Interviewer: What chemical problem does this site on the GIN domain-containing protein from Sphingomonas aerolata pose?

Designer: It is mostly β-strand, so a binder must satisfy backbone hydrogen bonds while fitting a mix of greasy and charged side chains. Every structure and binding effect here is a computed estimate, not a measurement.

Interviewer: The target is: MKGMRLDLAVSGAGSLAVKDAQADQLNATVIGTGRMTLAGRSARARLTVSGPGLIDATALAVDDLVVMQDGVGETRASARRTAQVTNSGAGSVTVAGTAACTVRAAATGPVICGR

Our first template, a 94-residue minibinder, is: DVRLRAEDYTVRRLPDGSFEIRFNLAPLAPGERFRIIARRGRRPADAPENTQYFEIGGMTIEVEGARSVRVEQPSENRIVVTLRDPPDELEVLN

Backbone model:
């Protein structure tokens, strides 16, 4: 797990699942209508959704999380220590867990961060 | 040790030493499983294996021994796996 870096990307309508991630840094990007499902653990994670797609990382235990979302898609995540969320569209972001959250929302989409 | 046919995937060593494995999803049957094993010189006898499991395009891809893995689906019929912490050798099994 220490030193492991995962970079994951889906463009268009594809789907990618990782069931038991063991990483120090996990970067995930969905552009378009596709989706990712992430489970396991990562010390740090950066999740990017651009367009109407989905990242479902509710089962990924993350210490420090960054979410960047633009468009009408959805990000679901969990964070324990810190979370930084930028939501620039009408889509939704949910971050579960105990993290201290910093949220920047530029549009009407809902952001739920923290408990 | 099962050697896959070239039409199932291609393996290239990039100029920076990384390995790129490109899979052709057209005609691949759902449920296929590939193992990608990255080797770095002589392995220490007690070194643990890092194994990551990816489900993508109806297939399962297992990657062992790499510390930096990129998995992408740039189009509906293409999957690309890149091992960026360049291993000395690579083995792909079906």
């Amino acid at each position: 797990m220490k030193g492991m870096r995962l970079d994951l990307a889906v463009s268009g309508a594809g789907s990618l699942a990782v069931k038991d991630a063991q990483a120090d840094q996990l970067n995930a990007t969905v552009i378009g209508t596709g989706r990712m499902t992430l489970a396991g653990r990562s010390a740090r994670a950066r999740l990017t959704v651009s367009g109407p797609g989905l990242i479902d990382a509710t089962a990924l235990a993350v210490d420090d999380l960054v979410v960047m979302q633009d468009g009408v898609g959805e990000t679901r995540a969990s964070a324990r220590r810190t979370a930084q969320v930028t939501n620039s569209g009408a889509g939704s972001v949910t971050v579960a867990g105990t993290a201290a959250c910093t949220v920047r929302a530029a549009a009407t989409g809902p952001v739920i961060c923290g408990r | 040790d099962v050697r896959l046919r070239a039409e199932d995937y291609t393996v290239r060593r990039l100029p920076d030493g990384s390995f790129e494995i490109r899979f052709n999803l057209a005609p691949l049957a759902p449920g296929e499983r590939f193992r990608i094993i990255a080797r770095r010189g002589r392995r220490p006898a007690d070194a643990p294996e890092n194994t990551q499991y990816f489900e993508i395009g109806g297939m399962t891809i297992e990657v062992e021994g790499a510390r930096s893995v990129r998995v992408e689906q740039p189009s509906e019929n293409r999957i690309v796996v890149t091992l960026r912490d360049p291993p000395d050798e690579l083995e792909v099994l079906n």

How do they meet?

Designer: Binder strand 6 pairs with the target's backbone from R5 to S11. Strand 4 pairs with target A17 and lays F54 against L8, L16 and V18. Throughout, residues numbered below 25 are the target's, and the rest are the binder's.

Interviewer: Which way does binding move with V69→A/R70→P?

Designer: Sharply downward, the prediction says, with no reliable placement on the target. In strand 6, V69 touches target M4 and pairs with R5 and D7, while R70 rests against D7. Alanine offers less surface, and proline may distort the strand.

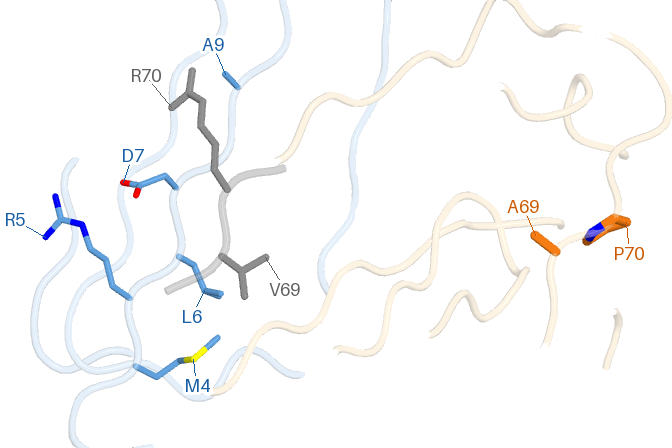
V69→A/R70→P laid onto the earlier pose near target M4, R5 and D7, with old side chains gray, new ones orange and target residues blue. Here and below, any dashes link polar atoms that lie close in one sampled model; the text goes by what most predictions agree on, which may be fewer bonds.

Interviewer: Should I prioritize N50→R/R67→I?

Designer: Yes, predicted binding rises, and this mutant becomes the template. Loop residue 50 goes from grazing target M1 to grazing M4 and Q22, while I67 keeps the backbone bond to R5. Such small changes don't explain the gain.

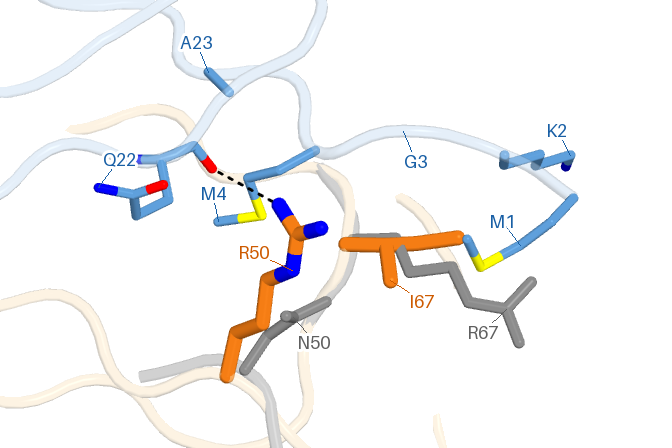
N50→R/R67→I near target M1, M4 and Q22.

Interviewer: How would you classify Q52→F/V71→I?

Designer: Predicted binding is greatly decreased. In strand 4, F52 touches target M4 and L6 as glutamine does. I71 keeps its backbone bonds but loses L8, so the larger side chain may fit poorly.

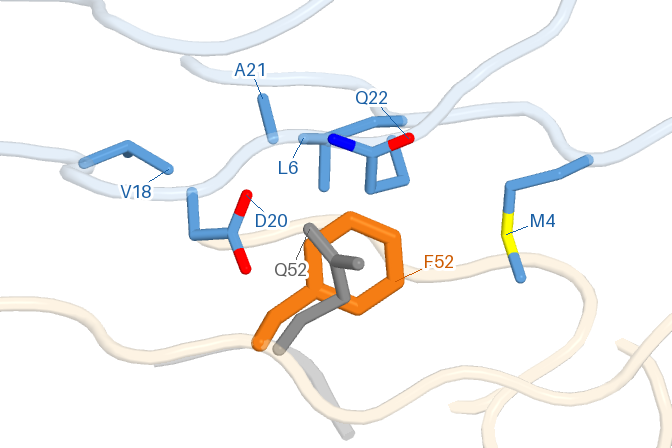
Q52→F near target M4, L6 and Q22.

Interviewer: Good or bad for binding: Q52→F/E72→R?

Designer: Very bad, in the model, which finds no trustworthy arrangement. The template has Q52 against target M4 and L6, and E72 against A9. Both phenylalanine mutants fare badly, but each carries another swap.

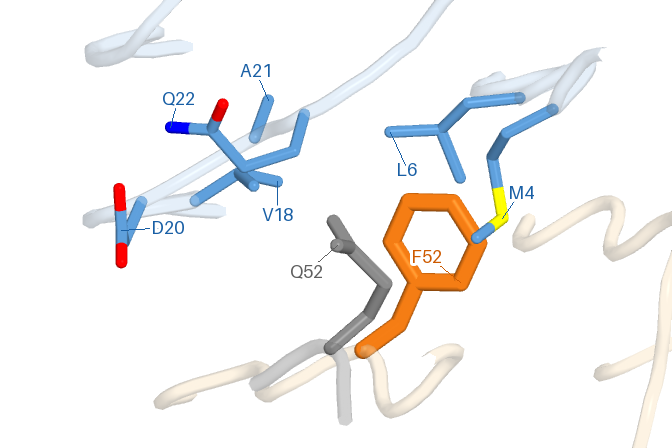
Q52→F beside target M4, L6 and V18.

Interviewer: Does E55→P/I56→V make a better binder?

Designer: No, a far worse one is predicted, without a dependable pose. E55 pairs with target A17, and proline lacks the amide hydrogen that strand pairing uses. Valine also has less reach toward L16, which I56 touches.

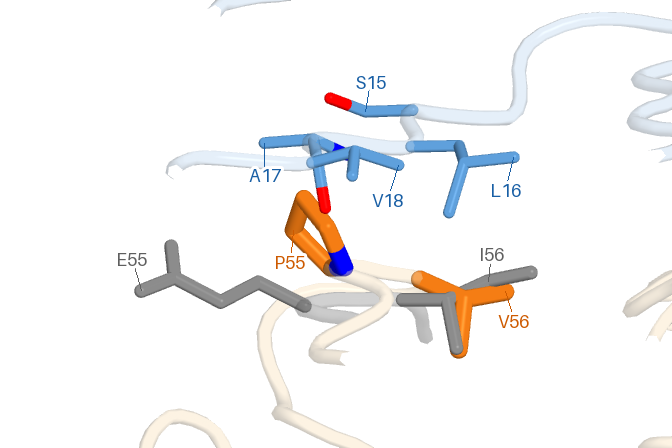
E55→P/I56→V laid onto the earlier pose near target L16 and A17.

Interviewer: Is complex formation favoured by I56→Y/V69→K?

Designer: It is predicted to be strongly disfavoured, and the placement becomes uncertain. I56 and V69 meet target L16 and M4. A bulky phenol and a charged amine plausibly suit those greasy neighbours poorly.

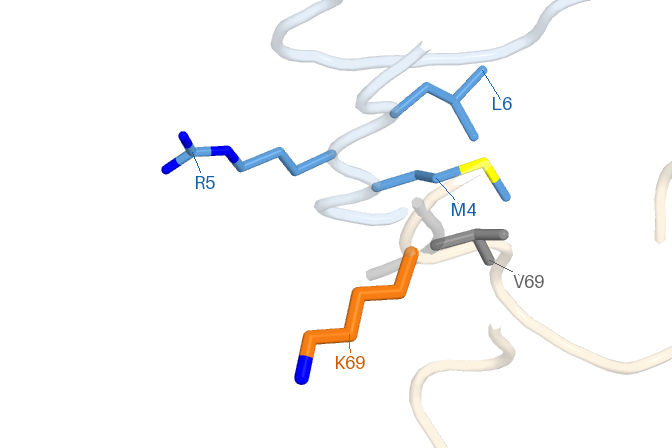
V69→K near target M4, R5 and L6.

Interviewer: What direction does V69→E/Q73→S take?

Designer: Computed binding drops steeply, again with no settled pose. Glutamate puts charge where valine meets target M4. Serine could in principle keep Q73's backbone bonds to A9 and S11, but it favours strands less.

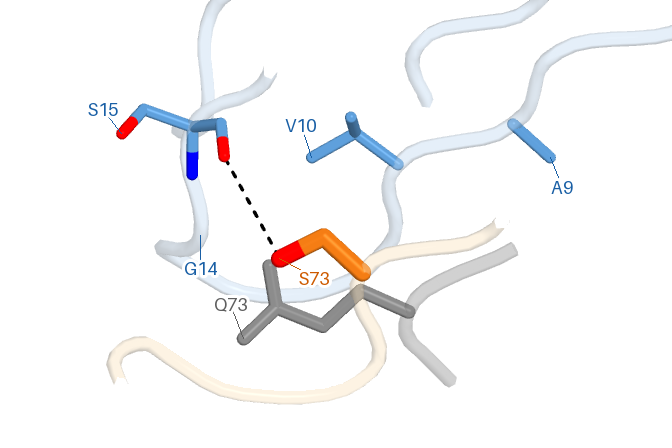
Q73→S near target A9, V10 and G14.

Interviewer: Is V71→I/P74→I worth prioritizing?

Designer: No, expected binding falls a long way. Loop residue 74 only brushes target S11 either way, and Q73 gains G14. I71 again keeps its backbone bonds and loses L8, which strengthens the suspicion that valine fits better.

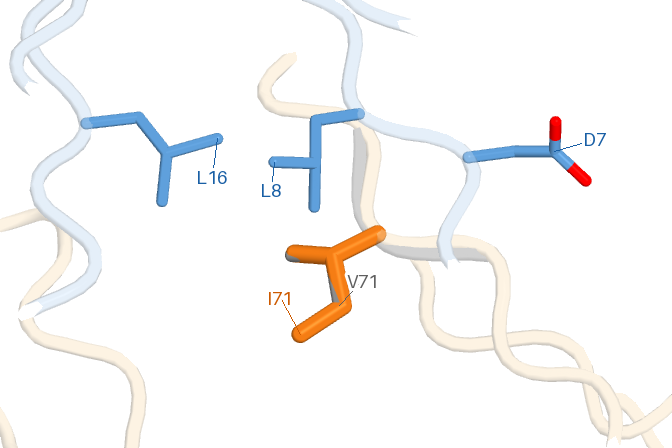
V71→I near target D7, L8 and L16.

Interviewer: Increased, decreased or unchanged with A66→K/I67→V?

Designer: Greatly decreased, by prediction. Loop residue 66 still just skims target M4, but V67 loses the backbone bond to R5, and Q52 leaves M4. New contacts from R50 to Q22, Y53 to K19 and S68 to R5 apparently don't compensate.

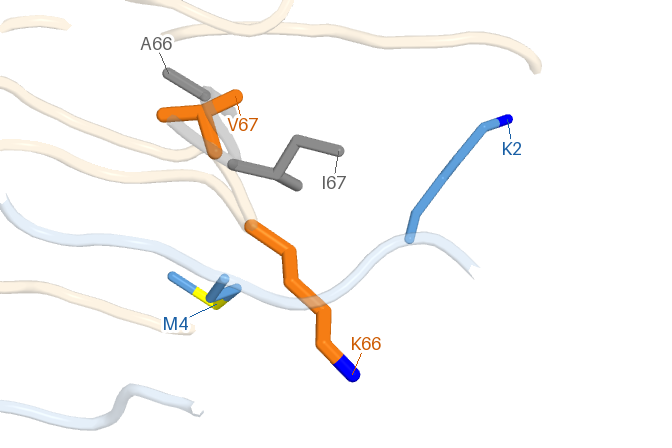
A66→K/I67→V near target K2 and M4.

Interviewer: Is P27→L/L90→A good or bad?

Designer: Good for predicted binding, and it becomes the template. Neither loop position 27 nor position 90 in strand 8 holds a steady target contact, before or after, so contacts offer no explanation.

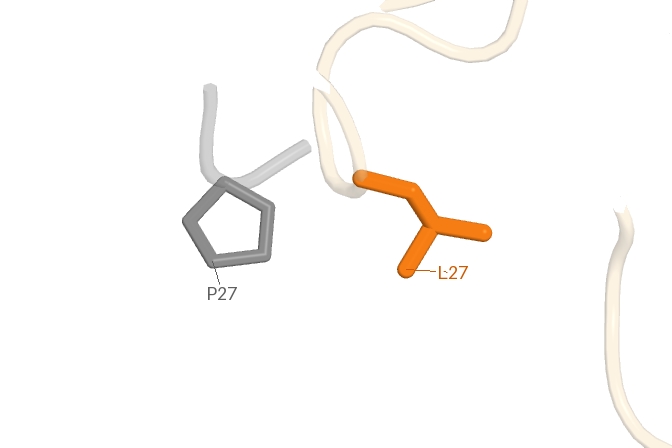
P27→L, with the old binder laid onto the new pose and no target residue close enough to draw.

Interviewer: Do we get a better binder from A47→I/Q73→N?

Designer: No, the model expects a much worse one and cannot place it reliably. Loop residue A47 has no lasting target contact, whereas Q73 pairs with target A9 and S11. Asparagine, like serine, may support that strand less well.

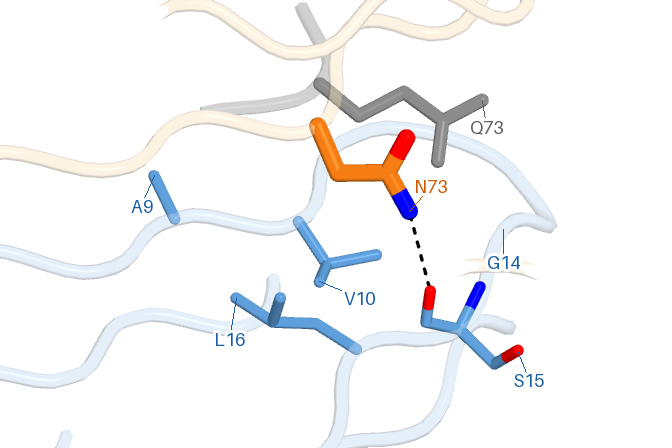
Q73→N near target A9, G14 and S15.

Interviewer: Does D46→E/T51→P favour or disfavour the complex?

Designer: It favours it in the prediction, so this is the new template. The longer E46 reaches target G3, where aspartate has no steady contact. P51 stays off the target, like threonine, but may stiffen the loop. P48 gains M4 and Q22, and R50 forms a salt bridge with D20, although Q52 leaves M4.

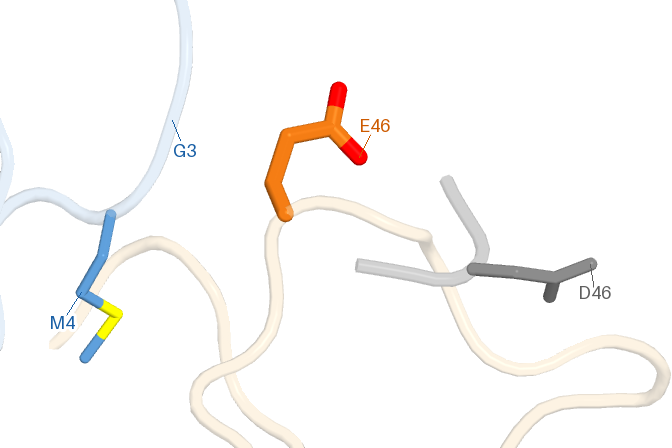
D46→E near target G3 and M4, with the old binder laid onto the new pose.

Interviewer: Up or down with Q52→L/I56→H?

Designer: Modelled binding goes down. Q52 now hydrogen-bonds to the backbone of target Q22, which leucine's side chain cannot do; it meets M4 and L6 instead. H56 trades L16 for a bond to the S15 backbone. Y53 gains K19 and V69 gains L6, but F54 loses L6 and L8, suggesting a looser hydrophobic centre.

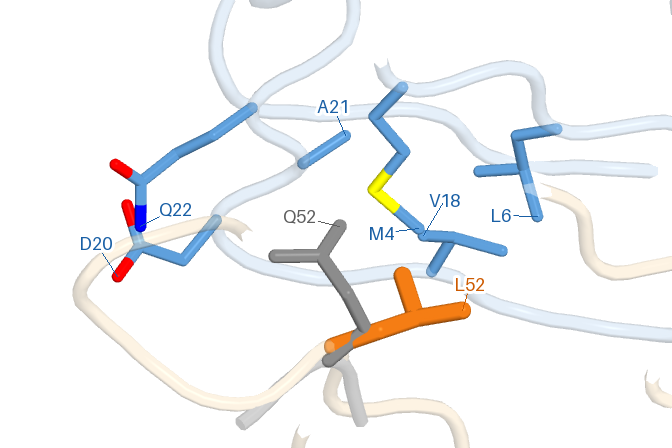
Q52→L near target M4, L6 and Q22.

Interviewer: Would you put F54→Y/E72→L forward?

Designer: No, predicted binding is far lower. L72 retains target A9, but Y54 keeps only L8 and V18, losing L6 and L16. The binder shifts, and P48 and Q52 release Q22. Tyrosine's hydroxyl is probably unwelcome in this greasy patch.

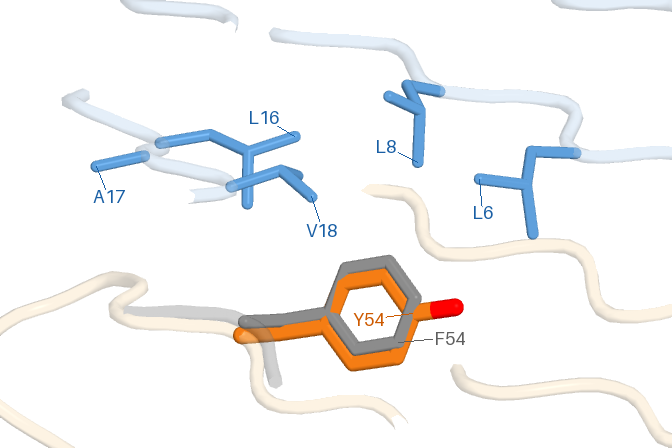
F54→Y among target L6, L8, L16 and V18.

Interviewer: How do you class V71→Y/E72→F?

Designer: As a large computed decrease. The strand pairing slips: Y71 bonds to target A9 and S11 instead of D7 and A9, leaving L8 for G14 and S15. F72 merely grazes S11, I67 and V69 slide along too, and P48 and Q52 lose their hold on Q22. The rings may be too big for the original alignment.

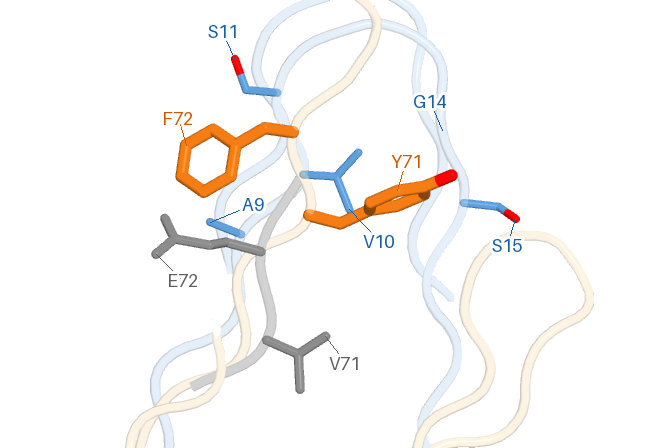
V71→Y/E72→F near target A9, S11, G14 and S15, with the old binder laid onto the new pose.

Interviewer: Does Q52→I/R70→Y help or harm?

Designer: It harms predicted binding greatly. I52 trades the bond to target Q22 for contact with M4 and L6, while Y70 keeps D7 and adds A9. The pose moves, separating P48 from Q22, R50 from D20 and F54 from L8. Extra greasy contact seems a poor substitute for those polar links.

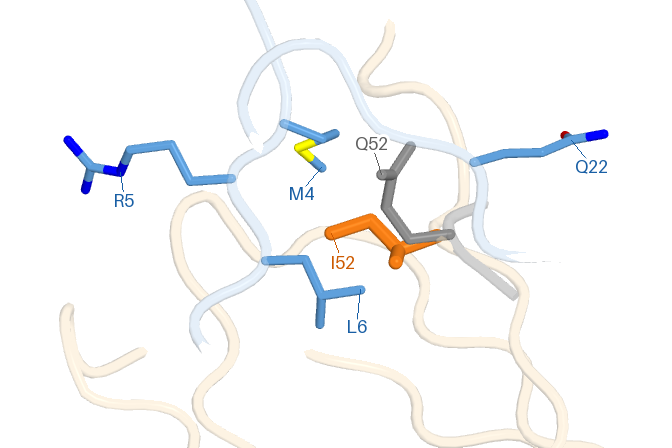
Q52→I near target M4, L6 and Q22, with the old binder laid onto the new pose.

Interviewer: Is the binder any better with I56→M/R70→A?

Designer: No, it is predicted to be worse. M56 still meets target L16, and Q73 gains a bond to the S15 backbone. But A70 hardly reaches D7, so removing a long, positive side chain beside that acid may be the cost.

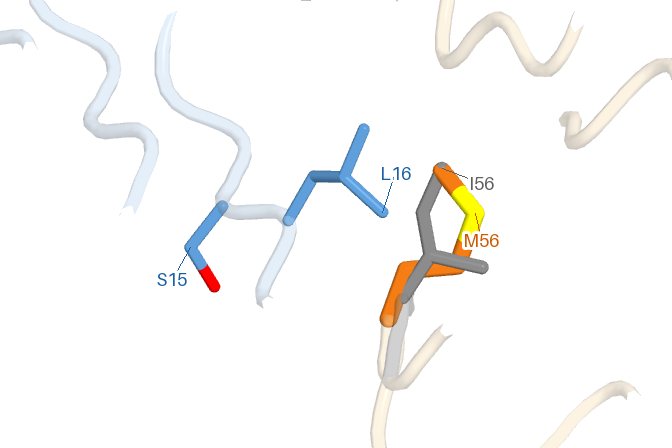
I56→M near target S15 and L16.

Interviewer: Which design comes out best overall?

Designer: The one carrying P27→L/D46→E/N50→R/T51→P/R67→I/L90→A, with a confidently modelled interface and far better predicted binding than the start: DVRLRAEDYTVRRLPDGSFEIRFNLALLAPGERFRIIARRGRRPAEAPERPQYFEIGGMTIEVEGAISVRVEQPSENRIVVTLRDPPDEAEVLN

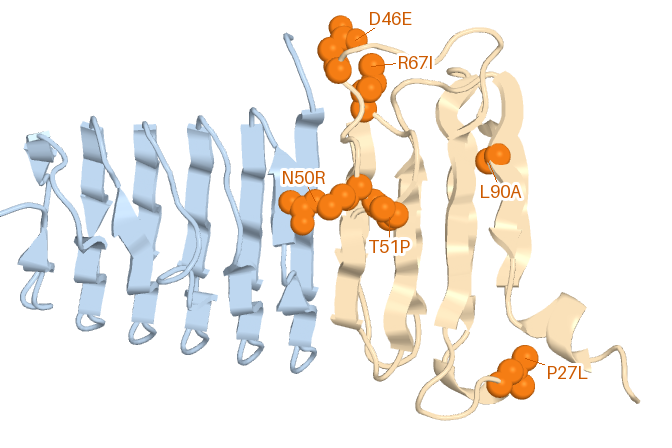
The whole final complex, target pale blue and binder pale orange, with side chains that differ from the start as orange spheres.

Interviewer: So what does this target want?

Designer: The predictions favour undisturbed backbone pairing, from binder I67, V69, V71 and Q73 to target R5, D7, A9 and S11, and from E55 to A17. They favour phenylalanine at 54 and isoleucine at 56 on the leucine-rich patch, with compact valines at 69 and 71. Around these, they favour glutamine at 52 bonding to target Q22, arginine at 50 and 70 beside D20 and D7, glutamate at 55 beside K19, and loop residues E46 and P48 reaching G3 and M4.

Every predicted gain comes from swaps outside the two contacting strands. Within those strands, the predictions argue against proline, charge at 69, extra bulk at 71, a hydroxyl at 54, greasy replacements at 52 and shorter side chains at 73. Since the swaps come in pairs, each single-position preference remains an inference.